# An antibody Fv against an archaeal toxin-antitoxin repressor

The target is the cytotoxic translational repressor of a toxin-antitoxin stability system from Archaea.

Target sequence: MSYNVLIAADAREYVSVLDEKSTRIVKENLRKLADDPYPRPKSGSGDQEKVVVDGEEIYRLHIGRTHTAFYDVLEGENEVRVVEIMDIDEAHRRYD

Starting Fv, with heavy (H:) and light (L:) chains each numbered sequentially: VH: QVQLQQPGAELVKPGASVKLSCKASGYGEKILGKNWVKQRPGQGLEWIGNVKILNIKINYNEKFKNKATLTVDTSSSTAYMQLSSLTSDDSAFYYCVRKHLRAENYWGQGTLVTVSA VL: EIVMTQAAPSVPVTPGESVSISCRSSKSSPEFFFLNGLNWFLQRPGQSPQLLIYRASNQDSGVPDRFSGSGSETAFTLRTSRVEAEDVGVYYCMQDVYYPRTFGSGTKLELK

Modelled complex:
Amino acid sequence: MSYNVLIAADAREYVSVLDEKSTRIVKENLRKLADDPYPRPKSGSGDQEKVVVDGEEIYRLHIGRTHTAFYDVLEGENEVRVVEIMDIDEAHRRYD
Amino acid sequence: QVQLQQPGAELVKPGASVKLSCKASGYGEKILGKNWVKQRPGQGLEWIGNVKILNIKINYNEKFKNKATLTVDTSSSTAYMQLSSLTSDDSAFYYCVRKHLRAENYWGQGTLVTVSA
Amino acid sequence: EIVMTQAAPSVPVTPGESVSISCRSSKSSPEFFFLNGLNWFLQRPGQSPQLLIYRASNQDSGVPDRFSGSGSETAFTLRTSRVEAEDVGVYYCMQDVYYPRTFGSGTKLELK
Repeated sequence: MSYNVLIAADAREYVSVLDEKSTRIVKENLRKLADDPYPRPKSGSGDQEKVVVDGEEIYRLHIGRTHTAFYDVLEGENEVRVVEIMDIDEAHRRYD
Repeated sequence: QVQLQQPGAELVKPGASVKLSCKASGYGEKILGKNWVKQRPGQGLEWIGNVKILNIKINYNEKFKNKATLTVDTSSSTAYMQLSSLTSDDSAFYYCVRKHLRAENYWGQGTLVTVSA
Repeated sequence: EIVMTQAAPSVPVTPGESVSISCRSSKSSPEFFFLNGLNWFLQRPGQSPQLLIYRASNQDSGVPDRFSGSGSETAFTLRTSRVEAEDVGVYYCMQDVYYPRTFGSGTKLELK
């Protein structure tokens, strides 16, 4: 079953200042969450993982070795909510 | 159910500062973002700013940039707003509004700040 | 800054009537599938605002089915089909797509 992928205004703003190629790559990767929002430990590429932020579990997706998207999956609403995108160096310093 | 607890009233003198608190309570809930809204008695609503938890980014309405300072203490689930250099124009209700990853906005009951000589 | 305009400051109604409240945005919202969008709140006398509708047309949990939202781009409408006494209060639209977040001036629904 496919999920509806919604992005927060701040995530859209992050994308809005990217060049054309990077914009396409980010959007393409976010669309994949519609069909496959959960990490696959053995068969996946390792670009999705569950992390803990302030005691709460959230998912993150590494995009193109330069971007990280944070998202949650709401099964009851059939939604994937992308709440933030940041560059990978910033994400690494804060969450790794 | 998540509840946002704000003190009911603060009486302060012109020129002073006040630090307003907003404590989240409820089983299993976390603070993921806090917004602050001003409402003068009998008037409309103004967005002051927010703190985003994921990147600890603070966004201010330019109108309030030199008036309000937003902070959060995640260990106590409490958000704070300090209002400085108070004048009678700052007399208002101040609401905290929480956005949760899995729920829409929850409003506190508001704190009535009265600035009086 | 995005200006949200509610042209009617008050609307008197008789219980059981259907009523519509309008809101216009000075800037078009980009997409229906954003997490953010045009929201409607009700502030009953002496209470804090309560969310009714988010992203233009999505009813918040626990809100009576008689409330609905519609519209897109710059023009939005909140409709309630059978006004009850508990519906008295001030209705605000608010956009959370752009910074700063901005509210309409409010429309007061009053029972005759």

All structures and binding effects described here are computed predictions, and none has been checked by experiment.

## The light chain and CDR-H2

The first step combines L:R55S with L:D96F and is expected to hurt binding badly. L:Arg55 forms a salt bridge with the target's Glu79 (target residues carry no prefix), although it also lies near the like-charged Arg81; L:Asp96 only grazes Ala9. The variant cannot be placed reliably on the target, and neither substitution can be blamed individually. The starting design remains the template, the best design so far.

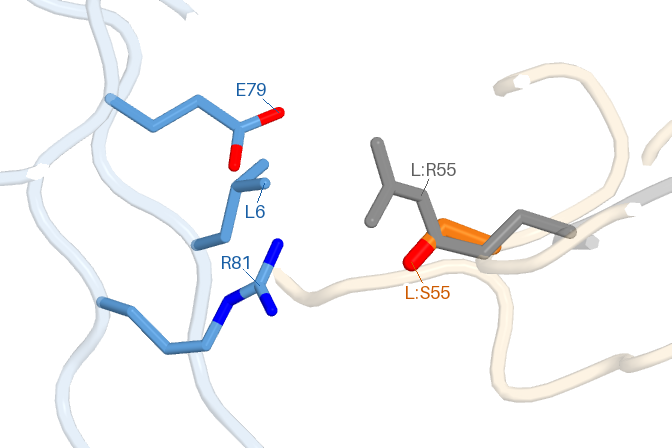
L:R55S near Leu6, Glu79 and Arg81, with the old side chain gray, the new one orange and the target's residues blue. Only one of the repeated predictions is pictured each time, with dashes for its possible hydrogen bonds; the description keeps to bonds found in a majority of the models.

H:N55L is also expected to hurt, though less severely. H:Asn55 hydrogen-bonds to Glu84 and rests against Met86. Leucine touches both but cannot make that bond, and a hydrocarbon is probably a poor neighbor for the carboxylate. Asparagine stays.

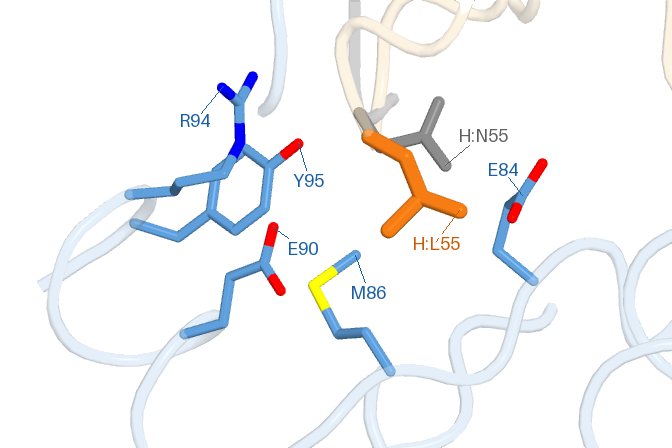
H:N55L beside Glu84, Met86 and Arg94.

At the adjacent position, H:L54D is expected to hurt greatly and is discarded. H:Leu54 lies against Val53 and hydrogen-bonds through its backbone to Tyr95. The aspartate variant has no dependable pose, plausibly because a charge is costly in these nonpolar surroundings.

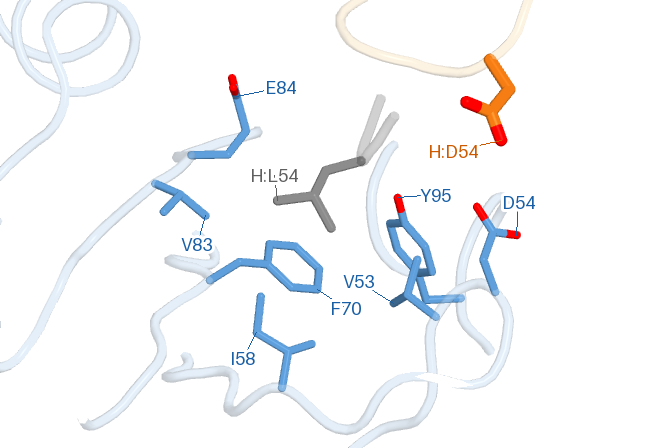
H:L54D, overlaid on the earlier pose, with Val53, Ile58, Phe70 and Tyr95.

H:N55S is expected to help and becomes the template. Serine preserves the side-chain hydrogen bond to Glu84 and the contact with Met86, while the backbones of H:Ser55 and H:Leu54 now bond to Glu84 too. H:Lys57 gains a salt bridge with Glu90, although H:Lys52 loses its bridges to Asp10 and Glu84. A smaller polar residue may let the loop settle closer.

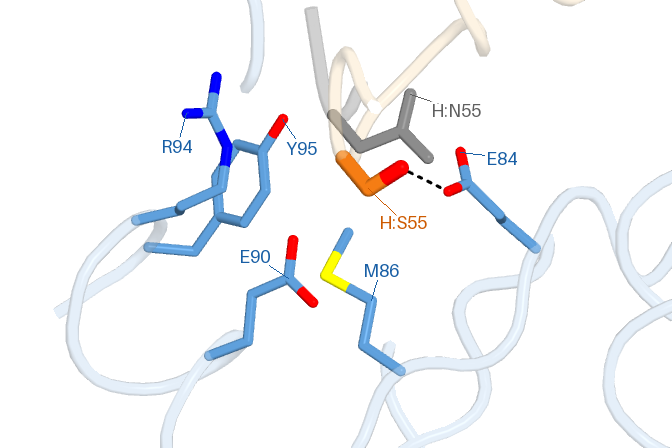
H:N55S with Glu84, Met86 and Glu90.

## Loops around the N-terminal segment and Asp72

L:V97F is expected to make little difference. Both valine and phenylalanine merely brush Ala9 and Arg12, so the ring apparently finds little to grip. The template keeps valine.

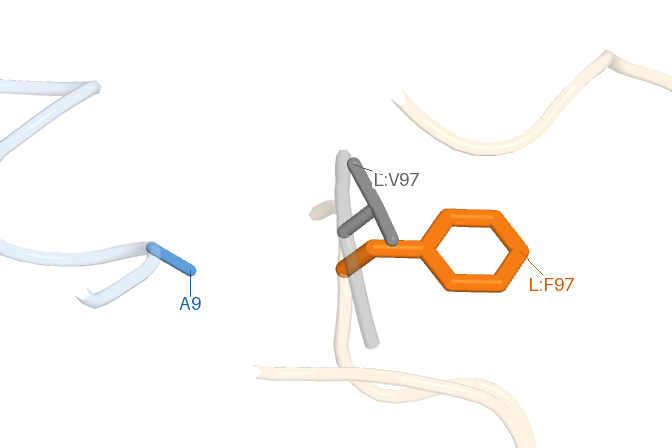
L:V97F near Ala9.

Pairing H:K30L with L:L35N is likewise expected to be neutral. Either residue at H:30 rests on Asp54. L:Leu35 contacts Leu6, Ala8 and Arg81 and shares a backbone hydrogen bond with Ile7; asparagine bonds to the Ile7 backbone but gives up the packing. New hydrogen bonds from H:Asn50 and H:Lys52 to Asp10 may compensate. Neither substitution is retained.

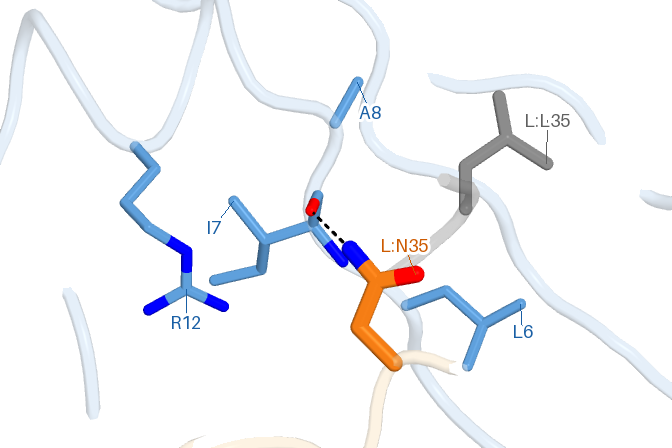
L:L35N beside Leu6, Ile7 and Ala8, with the old binder overlaid on the new pose.

In CDR-H3, H:R102N is expected to hurt. Arginine forms a salt bridge with Asp72 and a hydrogen bond to the Val73 backbone. The shorter, neutral asparagine makes neither and hardly reaches Leu74 and Arg81, suggesting that length and charge matter here. Arginine stays.

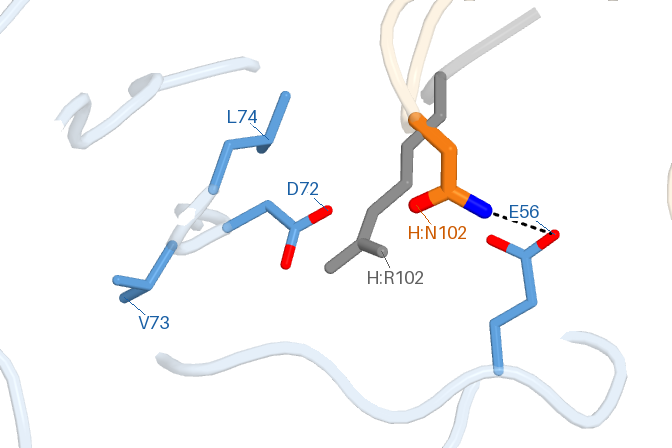
H:R102N near Asp72, Val73 and Leu74.

Together, L:Y98D and L:Y99V are expected to help. Position L:98 exchanges a glancing contact with Arg12 for one with Ala9, while L:99 trades a hydrogen bond to Asp10 for packing against Glu13. Across the interface, the backbones of H:Glu29 and H:Lys30 gain bonds to Asp54 and Arg94, respectively. Removing the bulky rings may let the Fv sit differently, but the credit cannot be divided. Both substitutions enter the template.

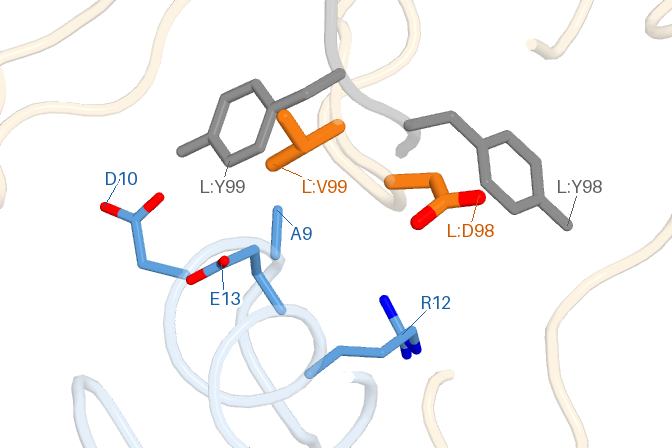
L:Y98D and L:Y99V with Ala9, Asp10, Arg12 and Glu13.

## The heavy-chain loops

H:L101Y is expected to hurt considerably and is dropped. Leucine nestles against Glu56, Ile58 and Val83. Tyrosine keeps the nonpolar contacts, reaches Asp72 and hydrogen-bonds to Glu56, but H:Glu29 and H:Lys30 lose their backbone bonds to Asp54. The ring may be too bulky for this site, whatever its hydroxyl offers.

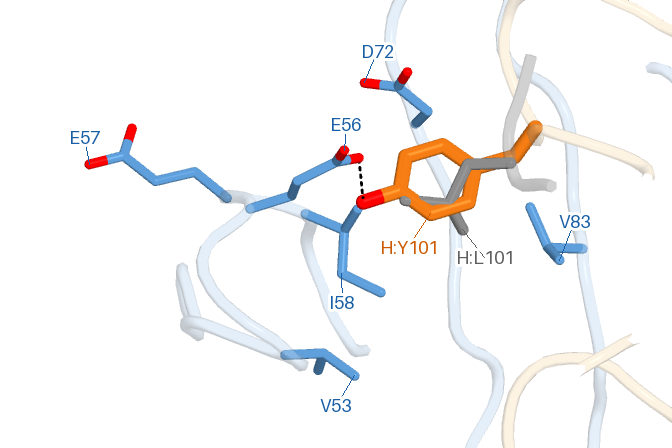
H:L101Y among Glu56, Ile58, Asp72 and Val83.

Although it conserves charge, H:K52R is expected to hurt. Both side chains lie against Asp10 and Glu84, but only lysine forms a salt bridge with Glu13. The broader guanidinium group may fit less well among these acids, and lysine is kept.

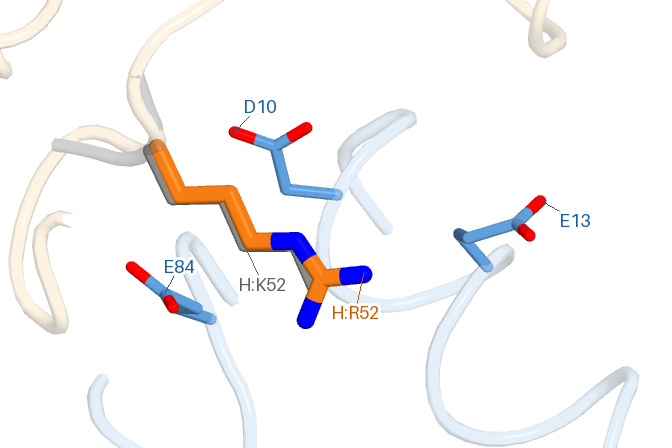
H:K52R with Asp10, Glu13 and Glu84.

The next step, H:E29N, is expected to hurt sharply and is set aside. Asparagine retains glutamate's backbone hydrogen bond to Asp54, so the local contacts do not explain the result. Nearby, H:Lys30 loses its hold on Arg94 and Tyr95, which may reflect a shift of CDR-H1.

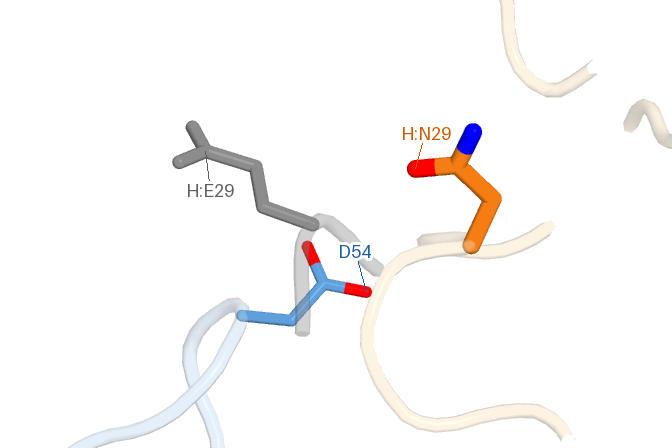
H:E29N beside Asp54, with the old binder overlaid on the new pose.

Little change is expected from H:N59S. Asparagine's hydrogen bond to Asp10 gives way to a serine bond to Glu13, apparently an even exchange. The backbone bonds from H:Glu29 and H:Lys30 to Asp54 vanish here too, so their loss alone need not be costly. The template is unchanged.

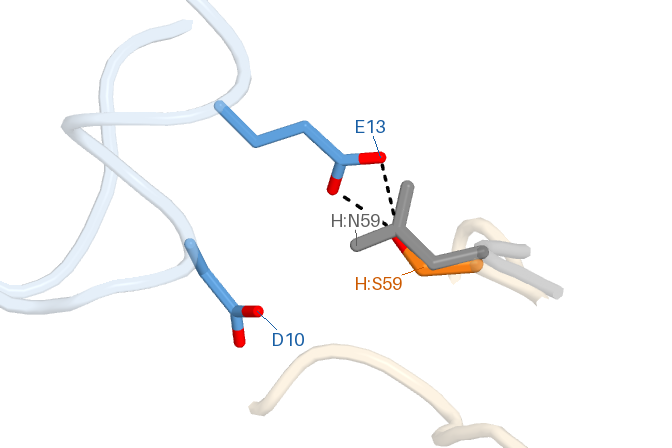
H:N59S near Asp10 and Glu13.

H:L101G is expected to hurt severely. Glycine abandons leucine's packing against Glu56, Ile58 and Val83 and makes no lasting contact of its own; it may also loosen the loop. Read alongside the tyrosine result, this suggests a site that needs filling with a side chain of moderate size. Leucine stays.

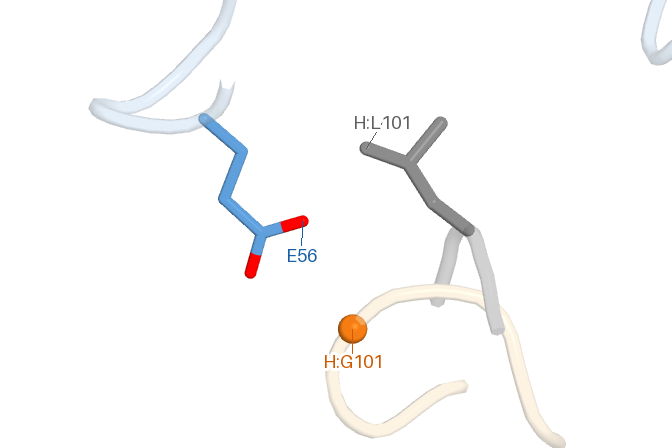
H:L101G near Glu56, with the old binder overlaid on the new pose.

Repeated on the current template, H:R102N is expected to hurt again, this time greatly. The Asp72 salt bridge disappears, and asparagine only skims Arg81. Similar losses in different backgrounds strengthen the case for keeping arginine.

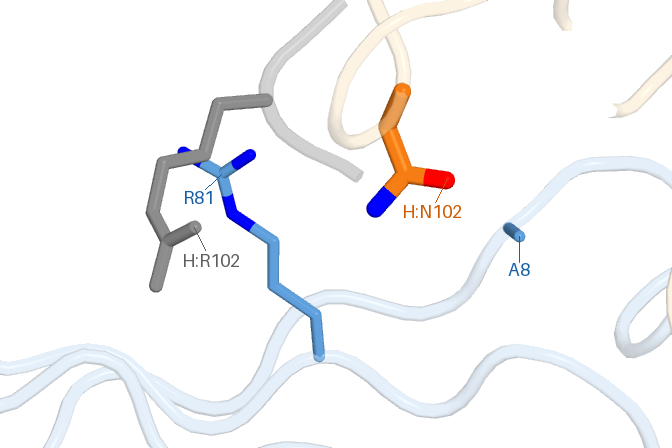
H:R102N near Ala8 and Arg81, with the old binder overlaid on the new pose.

## Asp10 and the surface around Val83

In CDR-L3, L:R101F is expected to hurt and is not adopted. Arginine pairs with Asp10, whereas phenylalanine rests on Ala9. That small nonpolar contact seems a poor substitute for the charge pair, even with a new salt bridge between L:Asp98 and Arg12.

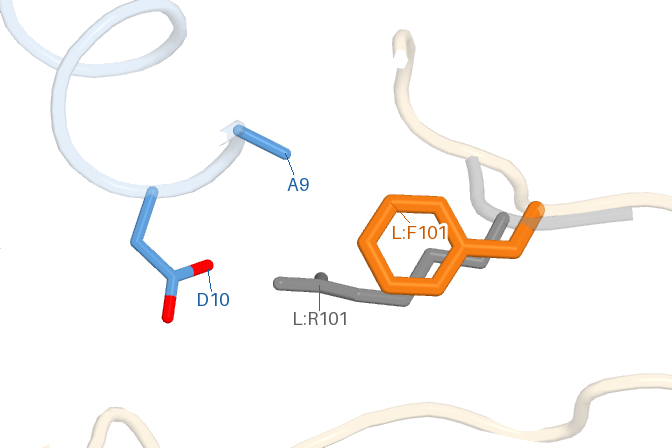
L:R101F beside Ala9 and Asp10.

Combining H:L101Y with L:G37F is expected to hurt, though less than H:L101Y alone. Tyrosine contacts Glu56, Ile58 and Val83, as leucine does. L:Phe37 lies against Leu6, Ile7 and Ala8, where glycine has no stable contact. This added packing may offset part of tyrosine's cost, but L:G37F is never tried alone, and neither substitution is carried forward.

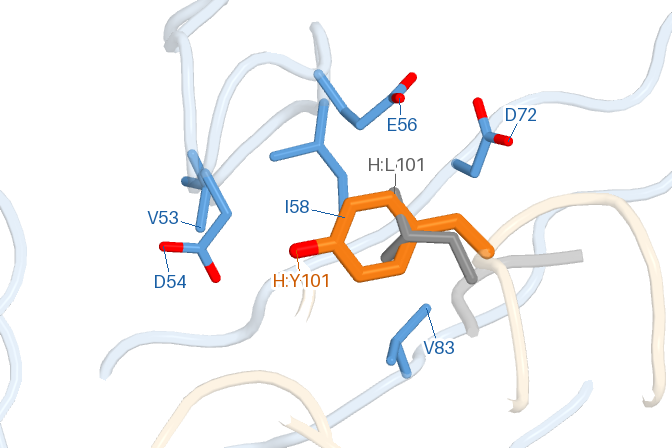
H:L101Y with Glu56, Ile58 and Val83.

H:L54Y is expected to help and joins the template. Leucine here contacts Phe70, Val83, Glu84 and Tyr95, with backbone hydrogen bonds to Glu84, Arg94 and Tyr95. Tyrosine preserves all of these and extends to Val53 and Ile58, probably filling the largely nonpolar pocket more completely. H:Ile53 also gains a backbone bond to Glu84, and L:Asp98 pairs with Arg12.

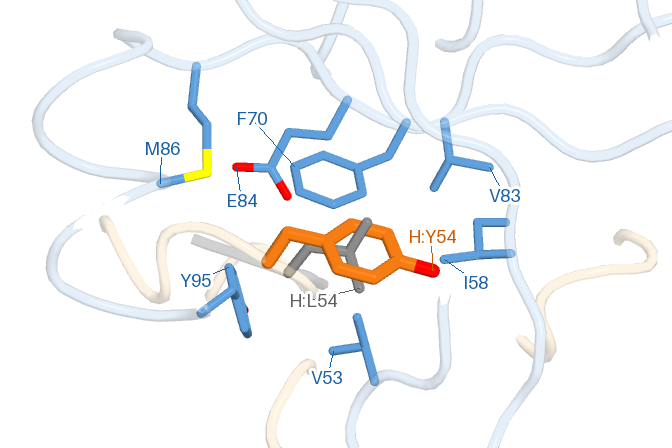
H:L54Y among Val53, Ile58, Phe70, Val83 and Tyr95.

## What the target wants

The best design carries H:L54Y, H:N55S, L:Y98D and L:Y99V. Its interface is modeled with confidence, and it is predicted to bind far better than the starting Fv.

Final sequences: VH: QVQLQQPGAELVKPGASVKLSCKASGYGEKILGKNWVKQRPGQGLEWIGNVKIYSIKINYNEKFKNKATLTVDTSSSTAYMQLSSLTSDDSAFYYCVRKHLRAENYWGQGTLVTVSA VL: EIVMTQAAPSVPVTPGESVSISCRSSKSSPEFFFLNGLNWFLQRPGQSPQLLIYRASNQDSGVPDRFSGSGSETAFTLRTSRVEAEDVGVYYCMQDVDVPRTFGSGTKLELK

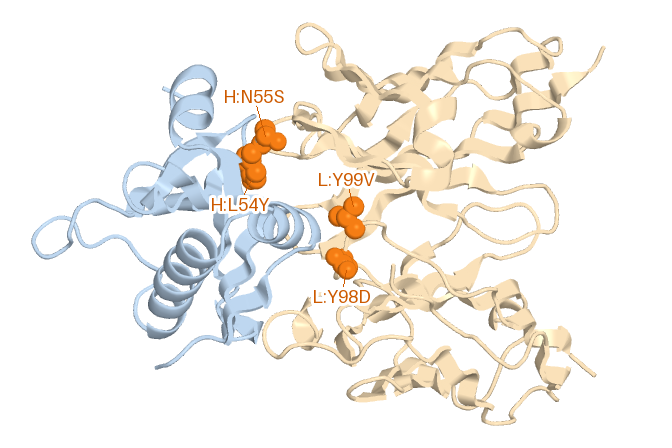
The final complex, with the target pale blue, the binder pale orange and side chains that differ from the start shown as orange spheres.

The predictions favor an interface anchored by CDR-H2. At H:54, a large aromatic side chain suits the pocket formed by Val53, Ile58, Phe70, Val83 and Tyr95. At H:55, a small hydrogen-bonding residue suits Glu84, which also engages the loop's backbone. H:101 prefers a medium aliphatic side chain against Val83.

Around this core, the models favor basic residues facing the target's acids: H:Arg102 at Asp72, L:Arg101 at Asp10 and H:Lys52 at Glu13. The bridges from H:Lys57 to Glu90 and L:Arg55 to Glu79 fit this pattern, although neither is tested in isolation. Aspartate and valine at L:98 and L:99 are favored as a pair, and glutamate is preferred to asparagine at H:29 for unclear reasons. L:97 and H:59 tolerate the substitutions tried.

The predictions argue against aspartate at H:54, leucine at H:55, glycine or tyrosine at H:101, arginine at H:52, and giving up the arginines that reach Asp72 and Asp10.